# Designing a minibinder for a bacterial EAL domain-containing protein

Target sequence: MVVRRAIKLLAEIQKTGKKQYIEVNLSDKSFTDRELLLTIKKELTTTGINAANLVLTITENTLMANMFMAERFIKALKDMGCRVGIDDFGIGFSSFNFLKKLPVDYLKIDGSLIHNITNNPVDQHLVRAMVEVARGLGKQTVAEFVENKATIQLLSEYGVDFGQGYYIGKPFIFSEKSGKRKD

Starting binder sequence: MKKIPIPAEEIIAIIIHNPIGEGIISVKLEFKFPEDDEPGWIRVIIPNDPELVKLTIKLLKKMIEELDKELQ

Predicted starting complex, target first:
């Protein structure tokens, strides 16, 4: 349902001719929802969007809770041409043998390891190790909570591929009922 | 991952991302259905183009309206 709406939104943005993609998180309930995969396939076909611009993320904990079903679900998404990422990587404990088998595209380093990384030598070591593991597995890395230039420089030195965070601007709340931005 | 709880009908959190060294913007919508243990979210990644940002926000507001009808 949410994924169907996200695909339709992506189709509208694609009409502008600009490069774009959408990330949508999945829950453990997604793995047992037979209608979800059918809905995704139908919406990708109907809208004609580039499936590689739809990225589906799964938390490490959700993945570990049902590894067999998650693996099958991920393979089905990849067969449709979608991209798949592991979210909150580094909070749970997945085996490297299992990660090696998963056809996921990237590992998203949990924001708890990033938000104060310049002042936390232990987290610096952990993130370095995670990047090296990801590189050895042929997977890209994404860091969250990238909120200042020093963090960007440090993560770039470690070889992190992408960053996400509030560096350019802070979030704001936009109340639909009041119709105006609230800073 | 730390969550920002957002009622689907009232709040949009807009998070602006720049990949390291690039002018790309992220617009994020977080939501939580009552039956779910964890919030869901959608993140739209687009070029830093004011008209595209406006369009993306408009589309996300429309999605919130549709989700709100489903919750009622």
């Amino acid at each position: 349902m949410v994924v169907r709406r996200a695909i339709k939104l992506l189709a509208e943005i694609q009409k502008t001719g600009k490069k774009q993609y959408i990330e949508v998180n999945l829950s453990d309930k997604s793995f047992t929802d037979r209608e979800l995969l059918l809905t995704i396939k139908k919406e990708l076909t109907t809208t004609g969007i580039n499936a590689a611009n739809l990225v589906l993320t799964i938390t490490e904990n959700t993945l570990m809770a049902n590894m067999f079903m998650a693996e099958r679900f991920i393979k089905a998404l990849k067969d449709m041409g979608c991209r798949v990422g592991i979210d909150d990587f580094g909070i749970g404990f997945s085996s490297f043998n299992f990660l090696k088998k998963l056809p996921v595209d990237y590992l998203k380093i949990d924001g708890s390891l990033i938000h104060n990384i310049t002042n936390n030598p232990v987290d610096q070591h952990l993130v370095r190790a995670m990047v090296e593991v990801a590189r050895g597995l042929g997977k890209q890395t994404v860091a969250e909570f990238v909120e200042n230039k020093a963090t960007i420089q440090l993560l770039s030195e470690y070889g992190v591929d992408f960053g996400q965070g509030y560096y350019i601007g802070k979030p704001f709340i936009f109340s639909e009922k009041s119709g105006k931005r609230k800073d | 991952m730390k969550k920002i709880p957002i009622p689907a009908e009232e709040i949009i959190a807009i998070i602006i991302h720049n990949p390291i060294g690039e002018g790309i913007i992220s617009v994020k919508l977080e939501f939580k259905f009552p039956e779910d243990d964890e919030p869901g979210w959608i993140r739209v990644i687009i070029p830093n183009d004011p008209e595209l940002v406006k369009l993306t926000i408009k589309l996300l507001k429309k999605m919130i309206e549709e989700l709100d009808k489903e919750l009622q």

All structures and effects described here come from a computer model and have not been verified by experiment.

## The binder's helix and sheet

The starting binder is the working design against which mutations are compared. M63, in its helix, rests against the target's R5 and L9. In what direction, if any, would M63->Y move binding?

Prediction: Downward. The tyrosine keeps R5 but loses L9, the pose shifts, and binder L67 comes away from R5. A rigid ring probably fits this helical surface less well than a flexible methionine. M63 stays.

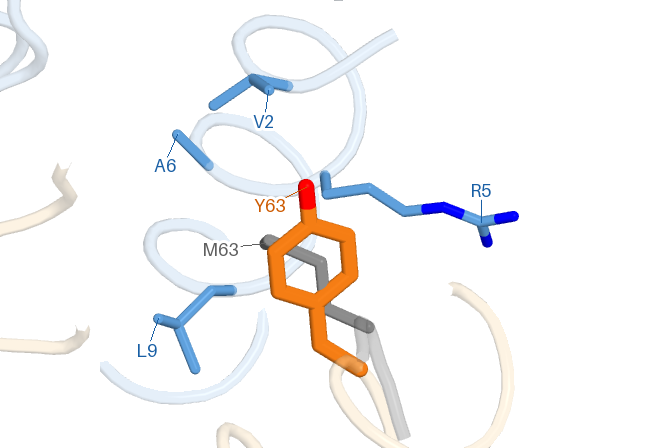
M63->Y beside the target's V2, R5, A6 and L9, with the old side chain gray, the new one orange and target residues blue. Throughout, dashed lines are the polar contacts of just the one model drawn; the text counts only contacts that most of the models share.

Binder I24, in the third strand, has no lasting contact with the target. What is the expected effect of I24->V on binding?

Prediction: No appreciable effect. Valine makes no lasting contact either, so trimming a methyl group here probably goes unfelt at the interface. The working design keeps I24.

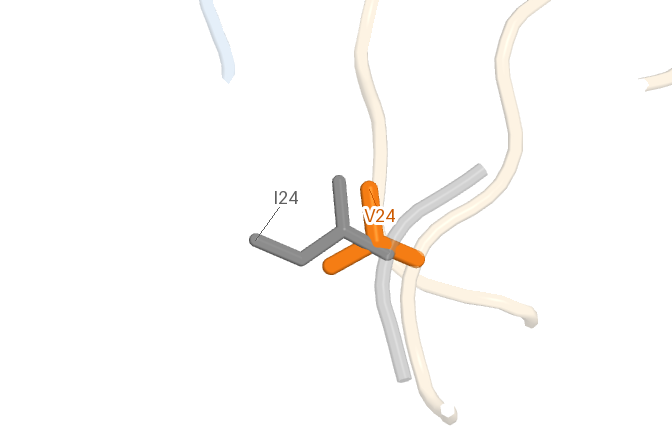
I24->V, with no target residue near enough to be drawn.

Binder M1 sits in a loop without steady target contact, while I15, in the second strand, grazes the target's G165 and Y166. Does M1->N with I15->L raise binding?

Prediction: It doesn't; binding is about flat. N1 stays free, and L15 brushes the target's I168 instead. One glancing contact replaces another, and neither mutation is kept.

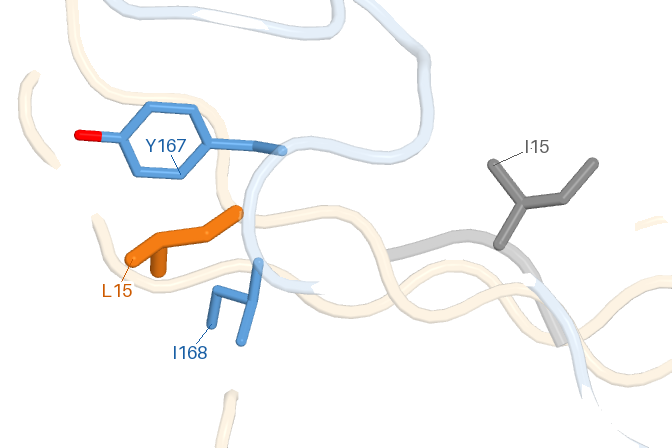
I15->L near the target's Y167 and I168, with the old binder laid onto the new pose.

Binder I45, in the fourth strand, lies against the target's Y21 and pairs with it backbone to backbone. If we make I45->F, do we lose affinity?

Prediction: No, affinity is roughly kept. Phenylalanine preserves both interactions and reaches the target's E23. Elsewhere, binder P19, I42 and I46 gain contacts, while R43 loses its packing against target E23 and P47 leaves target K19. These changes may cancel out. I45 remains.

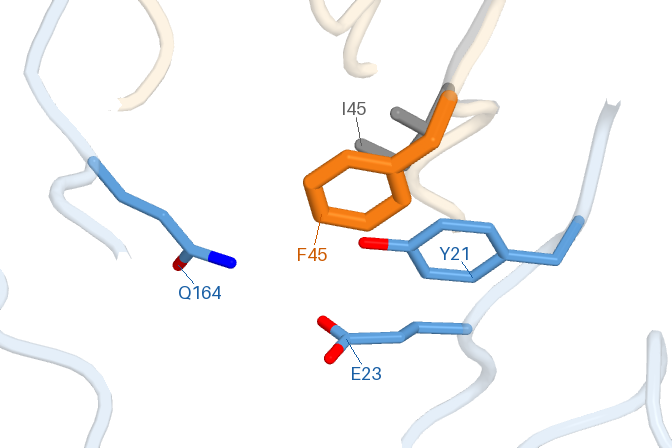
I45->F with the target's Y21, E23 and Q164.

Binder I15 skims the target's G165 and Y166, and F33, in a loop, leans on the target's V2. Would a design with I15->T and F33->L outcompete the working design?

Prediction: Plausibly not; they look evenly matched. The pose shifts, T15 meets target P171 and binder I14 meets target F174, while L33 only grazes V2. The new packing may offset the thinner cover over V2. Neither mutation goes forward.

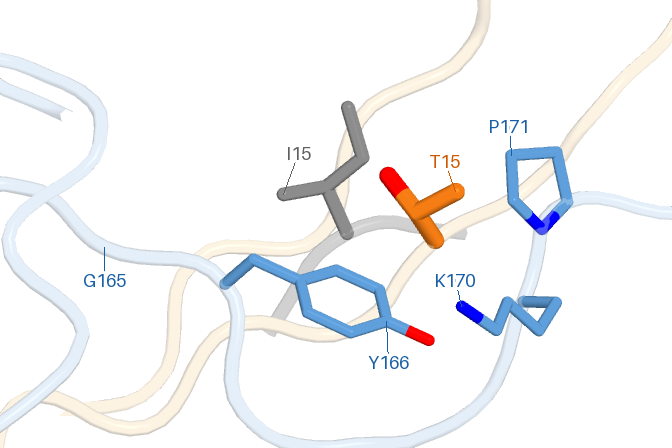
I15->T with the target's G165, Y166, K170 and P171.

## The paired strand and its neighbors

Binder V44, in the fourth strand, nestles against the target's L9 and I22, while binder M1 has no steady partner. With M1->S and V44->Y, does the binder hold on any differently?

Prediction: Yes, it loses hold. S1 remains free. Y44 keeps L9 and I22, adds the target's L10 and I13, and hydrogen-bonds to the backbone of target A6. The added contacts do not explain the decline. A large ring with a polar hydroxyl may be costly to bury in this hydrophobic patch, though the mutations are not tested separately. Both are dropped.

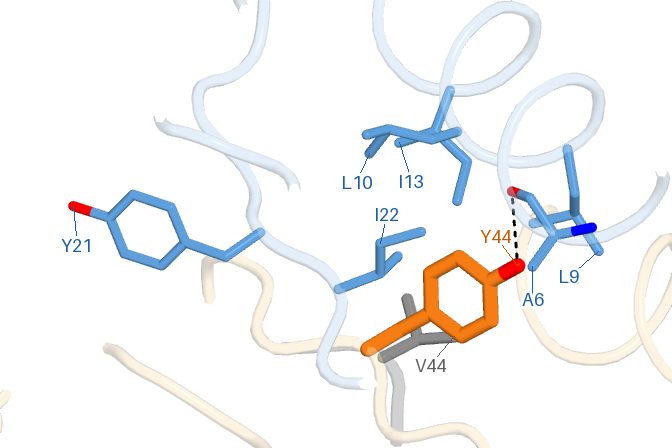
V44->Y among the target's A6, L9, L10, I13, Y21 and I22.

Binder H17, in the second strand, lightly touches the target's G165 and I168. Which way, if any, would H17->S move binding?

Prediction: It stays about where it is. Serine brushes the target's Y166, Y167 and I168 just as lightly, suggesting that the histidine ring contributes little. The working design is unchanged.

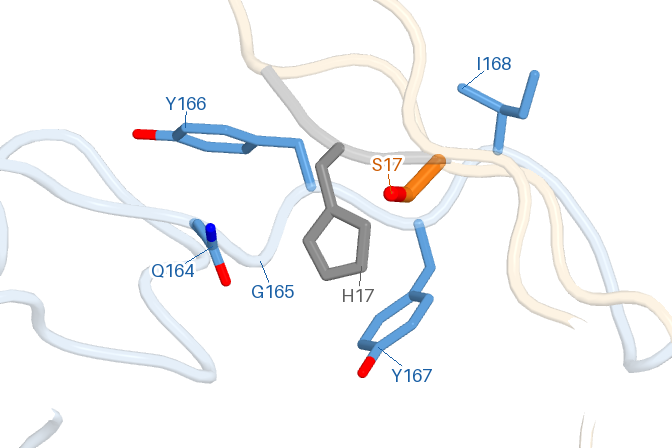
H17->S beside the target's Q164 through I168.

Binder I20, in the second strand, rests on the target's I152, and I45 pairs with the target's Y21. In short, what should we expect from I20->L with I45->F?

Prediction: Little or no effect on binding. L20 adds the target's S156 and F162, and F45 keeps Y21 while reaching target E23 and Q164. As with I45->F alone, binder R43 loses its packing against E23 and P47 leaves target K19, which may offset the gains. Neither mutation is adopted.

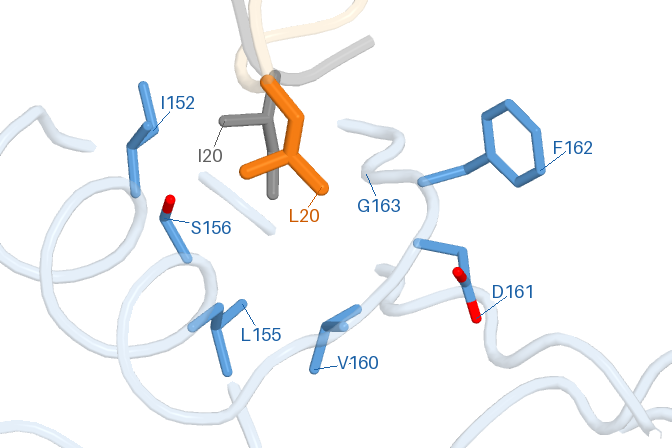
I20->L with target residues including I152, S156 and F162.

In the binder's helix, L59 lies against the target's L9, E12 and I13, whereas E65 has no steady contact. Does L59->V with E65->D raise binding?

Prediction: It doesn't; it lowers it. The model cannot place this binder reliably, so there are no new contacts to interpret. Valine has a shorter reach than leucine, and both replacements are less favorable in a helix, so either could contribute. L59 and E65 stay.

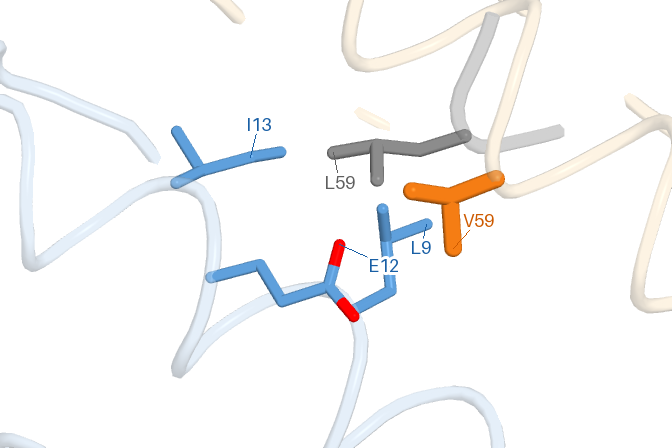
L59->V with the target's L9, E12 and I13.

Binder F31, in the third strand, covers the target's V2. W41, in the fourth, lies against the target's E23, N25 and T57 and hydrogen-bonds to N25 through its backbone. If we make F31->Y and W41->Y, do we lose affinity?

Prediction: No, affinity is largely kept. Y31 still covers V2. Y41 retains the bonds to N25, gives up E23, and hydrogen-bonds to the target's T57 and D87. Polar contacts may compensate for the smaller ring. The pair is not carried forward.

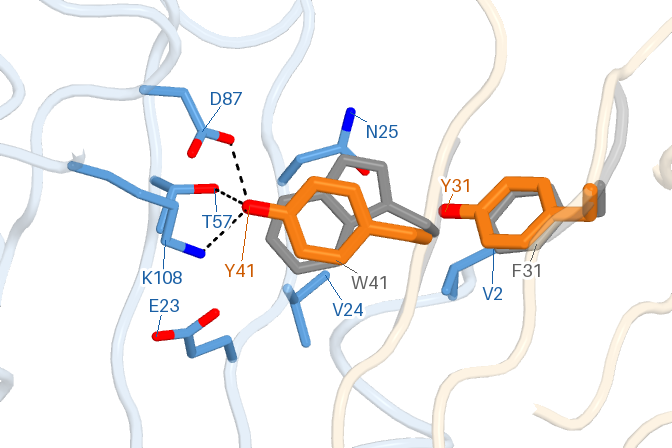
W41->Y and F31->Y with target residues including V2, N25, T57 and D87.

Binder G40, at the start of the fourth strand, only just reaches the target's N25. Would a G40->R design outcompete the working design?

Prediction: Yes, plausibly it would. Arginine lies against the target's V2 and hydrogen-bonds to both the backbone and side chain of N25. Binder W41 also gains target V24, and I42 gains target A6. A long nonpolar stem with a hydrogen-bonding tip seems to suit this mixed surface, where glycine offers no side chain. G40->R enters the working design.

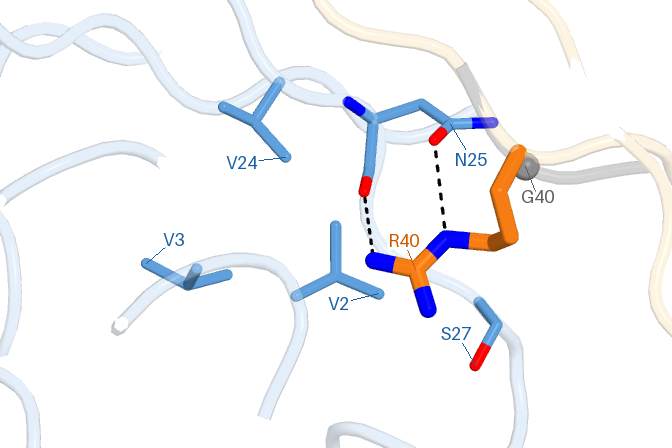
G40->R with the target's V2, V3, V24, N25 and S27.

Binder I14, in the second strand, touches the target's I173. R43, in the fourth, pairs with the backbone of target E23, forms salt bridges with E23 and E144, and hydrogen-bonds to Q164, though it sits near the target's positive K108. With I14->L and R43->F, does the binder hold on any differently?

Prediction: Yes, its hold weakens. F43 keeps the backbone pairing and lies against E23 and Q164, but the salt bridges and the Q164 hydrogen bond vanish. The pose shifts, and L14 trades I173 for a backbone bond to target I168. Leaving the acidic residues without their positive partner is a likely cost, though I14->L may share responsibility. Both are discarded.

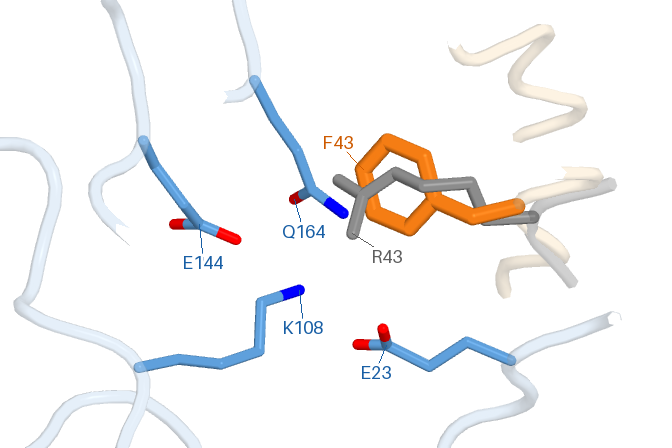
R43->F with the target's E23, K108, E144 and Q164.

## The helix face and the target's loops

With R40 in place, binder M63 still rests against the target's R5 and L9. In what direction, if any, would M63->Y move binding in this setting?

Prediction: No clear direction. Tyrosine again keeps R5 and loses L9. The pose shifts, and binder P19, P47 and T56 lose the target's I168, K18 and I13, respectively. The contacts do not explain why the mutation is tolerated here. M63 is retained.

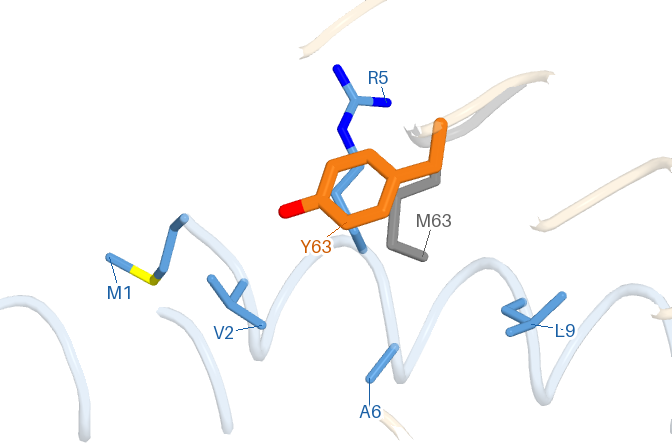
M63->Y with the target's M1, V2, R5, A6 and L9.

In the binder's second strand, H17 now grazes the target's G169, while N18 lies against target G165 and Y166 and hydrogen-bonds to the G165 backbone. What is the expected effect of H17->I with N18->G?

Prediction: It should enhance binding. Yet I17 has no steady contact, G18 merely brushes Y166, and the shifted pose loses packing at binder P19, I42 and R43. The contacts do not account for the gain. Glycine might relieve local strain, or isoleucine might steady the strand, but neither mutation can be credited alone. Both join the working design.

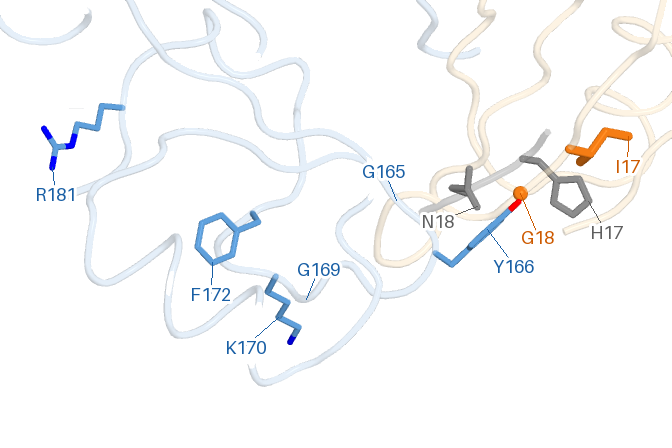
N18->G and H17->I with target residues including G165, Y166, G169 and K170.

The working design now carries I17, G18 and R40, and its M63 still meets the target's R5 and L9. Does M63->Y raise binding here?

Prediction: It doesn't; binding falls. The pose shifts and binder I42 regains the target's A6, but Y63 once more touches only R5. Losing the hydrophobic contact with L9 is a plausible cost, although its effect appears to depend on the rest of the binder. Methionine stays.

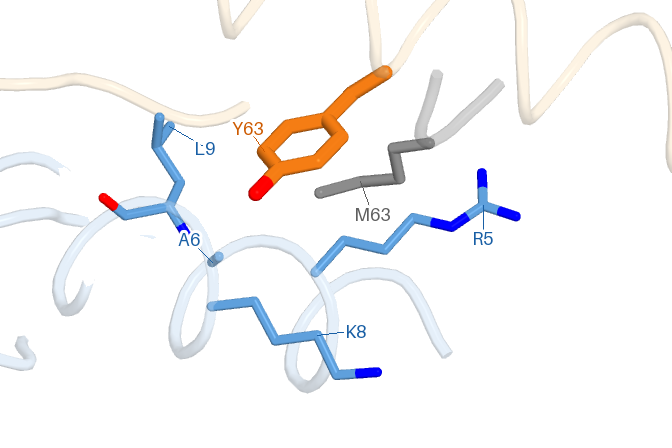
M63->Y with the target's R5, A6, K8 and L9.

Binder E66, in the helix, forms a salt bridge with the target's R5. If we make E66->Y, do we lose affinity?

Prediction: No, affinity is about the same. Tyrosine lies against R5, and binder I16 gains contact with target Y166. An aromatic ring can interact favorably with arginine, which may make up for the lost charge pair. The working design keeps E66.

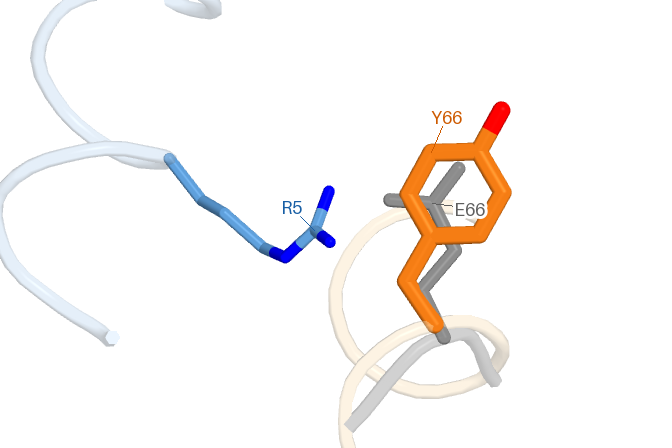
E66->Y beside the target's R5.

Binder D36, in the loop before the fourth strand, forms a salt bridge with the target's K29. Would a D36->P design outcompete the working design?

Prediction: No, plausibly it would lose. Proline touches K29 but cannot pair with its charge. The pose shifts: binder E38 and P39 move onto the target's N-terminus, P39 loses its hydrogen bond to target N25, and R40 loses both target V2 and the N25 backbone. Proline's constrained backbone probably reshapes the loop, disturbing its neighbors too. D36 stays.

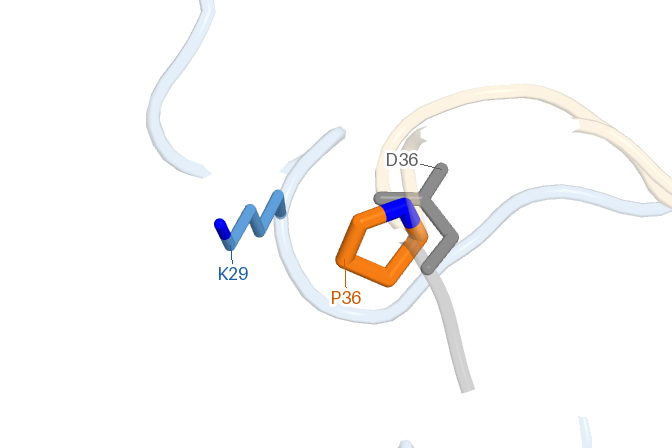
D36->P beside the target's K29.

In the binder's helix, L55 grazes the target's T16, and M63 rests against the target's R5 and L9. With L55->K and M63->Y, does the binder hold on any differently?

Prediction: Yes, it holds less well. K55 hydrogen-bonds to the backbone of target E12, and binder R40 gains target S27, but Y63 again misses L9. The decline resembles that of M63->Y alone in this working design, so the lysine evidently brings no rescue, and its own effect is unknown. Neither is kept.

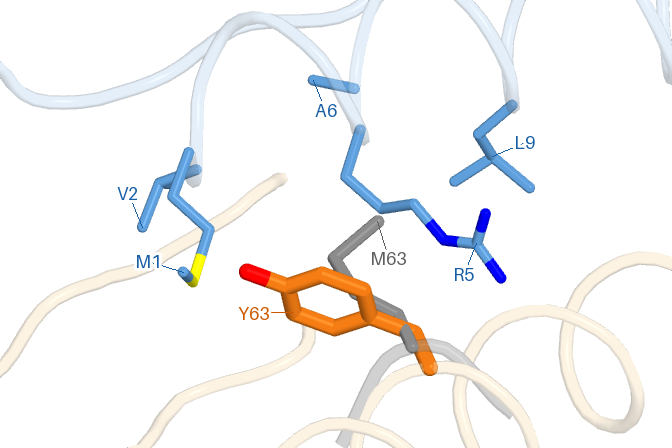
M63->Y with the target's M1, V2, R5, A6 and L9.

## What the target wants from a binder

The best design carries H17->I, N18->G and G40->R. It is predicted to bind far better than the starting binder, with a confidently modelled interface.

Final binder sequence: MKKIPIPAEEIIAIIIIGPIGEGIISVKLEFKFPEDDEPRWIRVIIPNDPELVKLTIKLLKKMIEELDKELQ

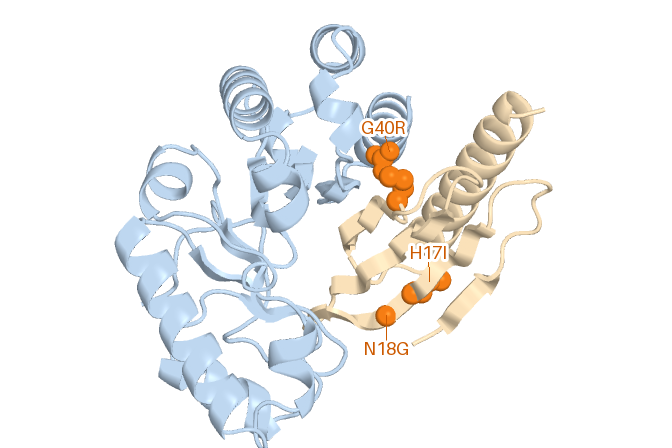
The final complex, with the target pale blue, the binder pale orange and the side chains that differ from the start as orange spheres.

The predictions favor a binder strand that pairs with the target's Y21, E23 and N25 through the backbones of I45, R43 and W41. Along it, they favor arginine at binder position 40 to reach target V2 and N25, and a positive side chain at 43 facing target E23 and E144. Aromatic residues suit 41, a compact hydrophobic residue appears to suit 44, and 45 accepts isoleucine or phenylalanine. Binder F31, F33 and I42 provide hydrophobic cover for target V2.

The binder's helix presents L52, T56, L59, L60 and M63 to the target's surface around L9, I13 and T16, where the predictions favor keeping aliphatic side chains. Acidic binder residues meet the surrounding positive charges: D36 with target K29, D49 with K18, and E66 and E70 with R5, although tyrosine is tolerated at 66. Binder I17 and G18 are favored as a pair, despite making little contact.

The predictions argue against proline at binder position 36 and tyrosine at 63, which never helps and usually hurts. They also caution against V44->Y, R43->F and L59->V, each tested only alongside another mutation. Extra contacts alone are no assurance of better predicted binding.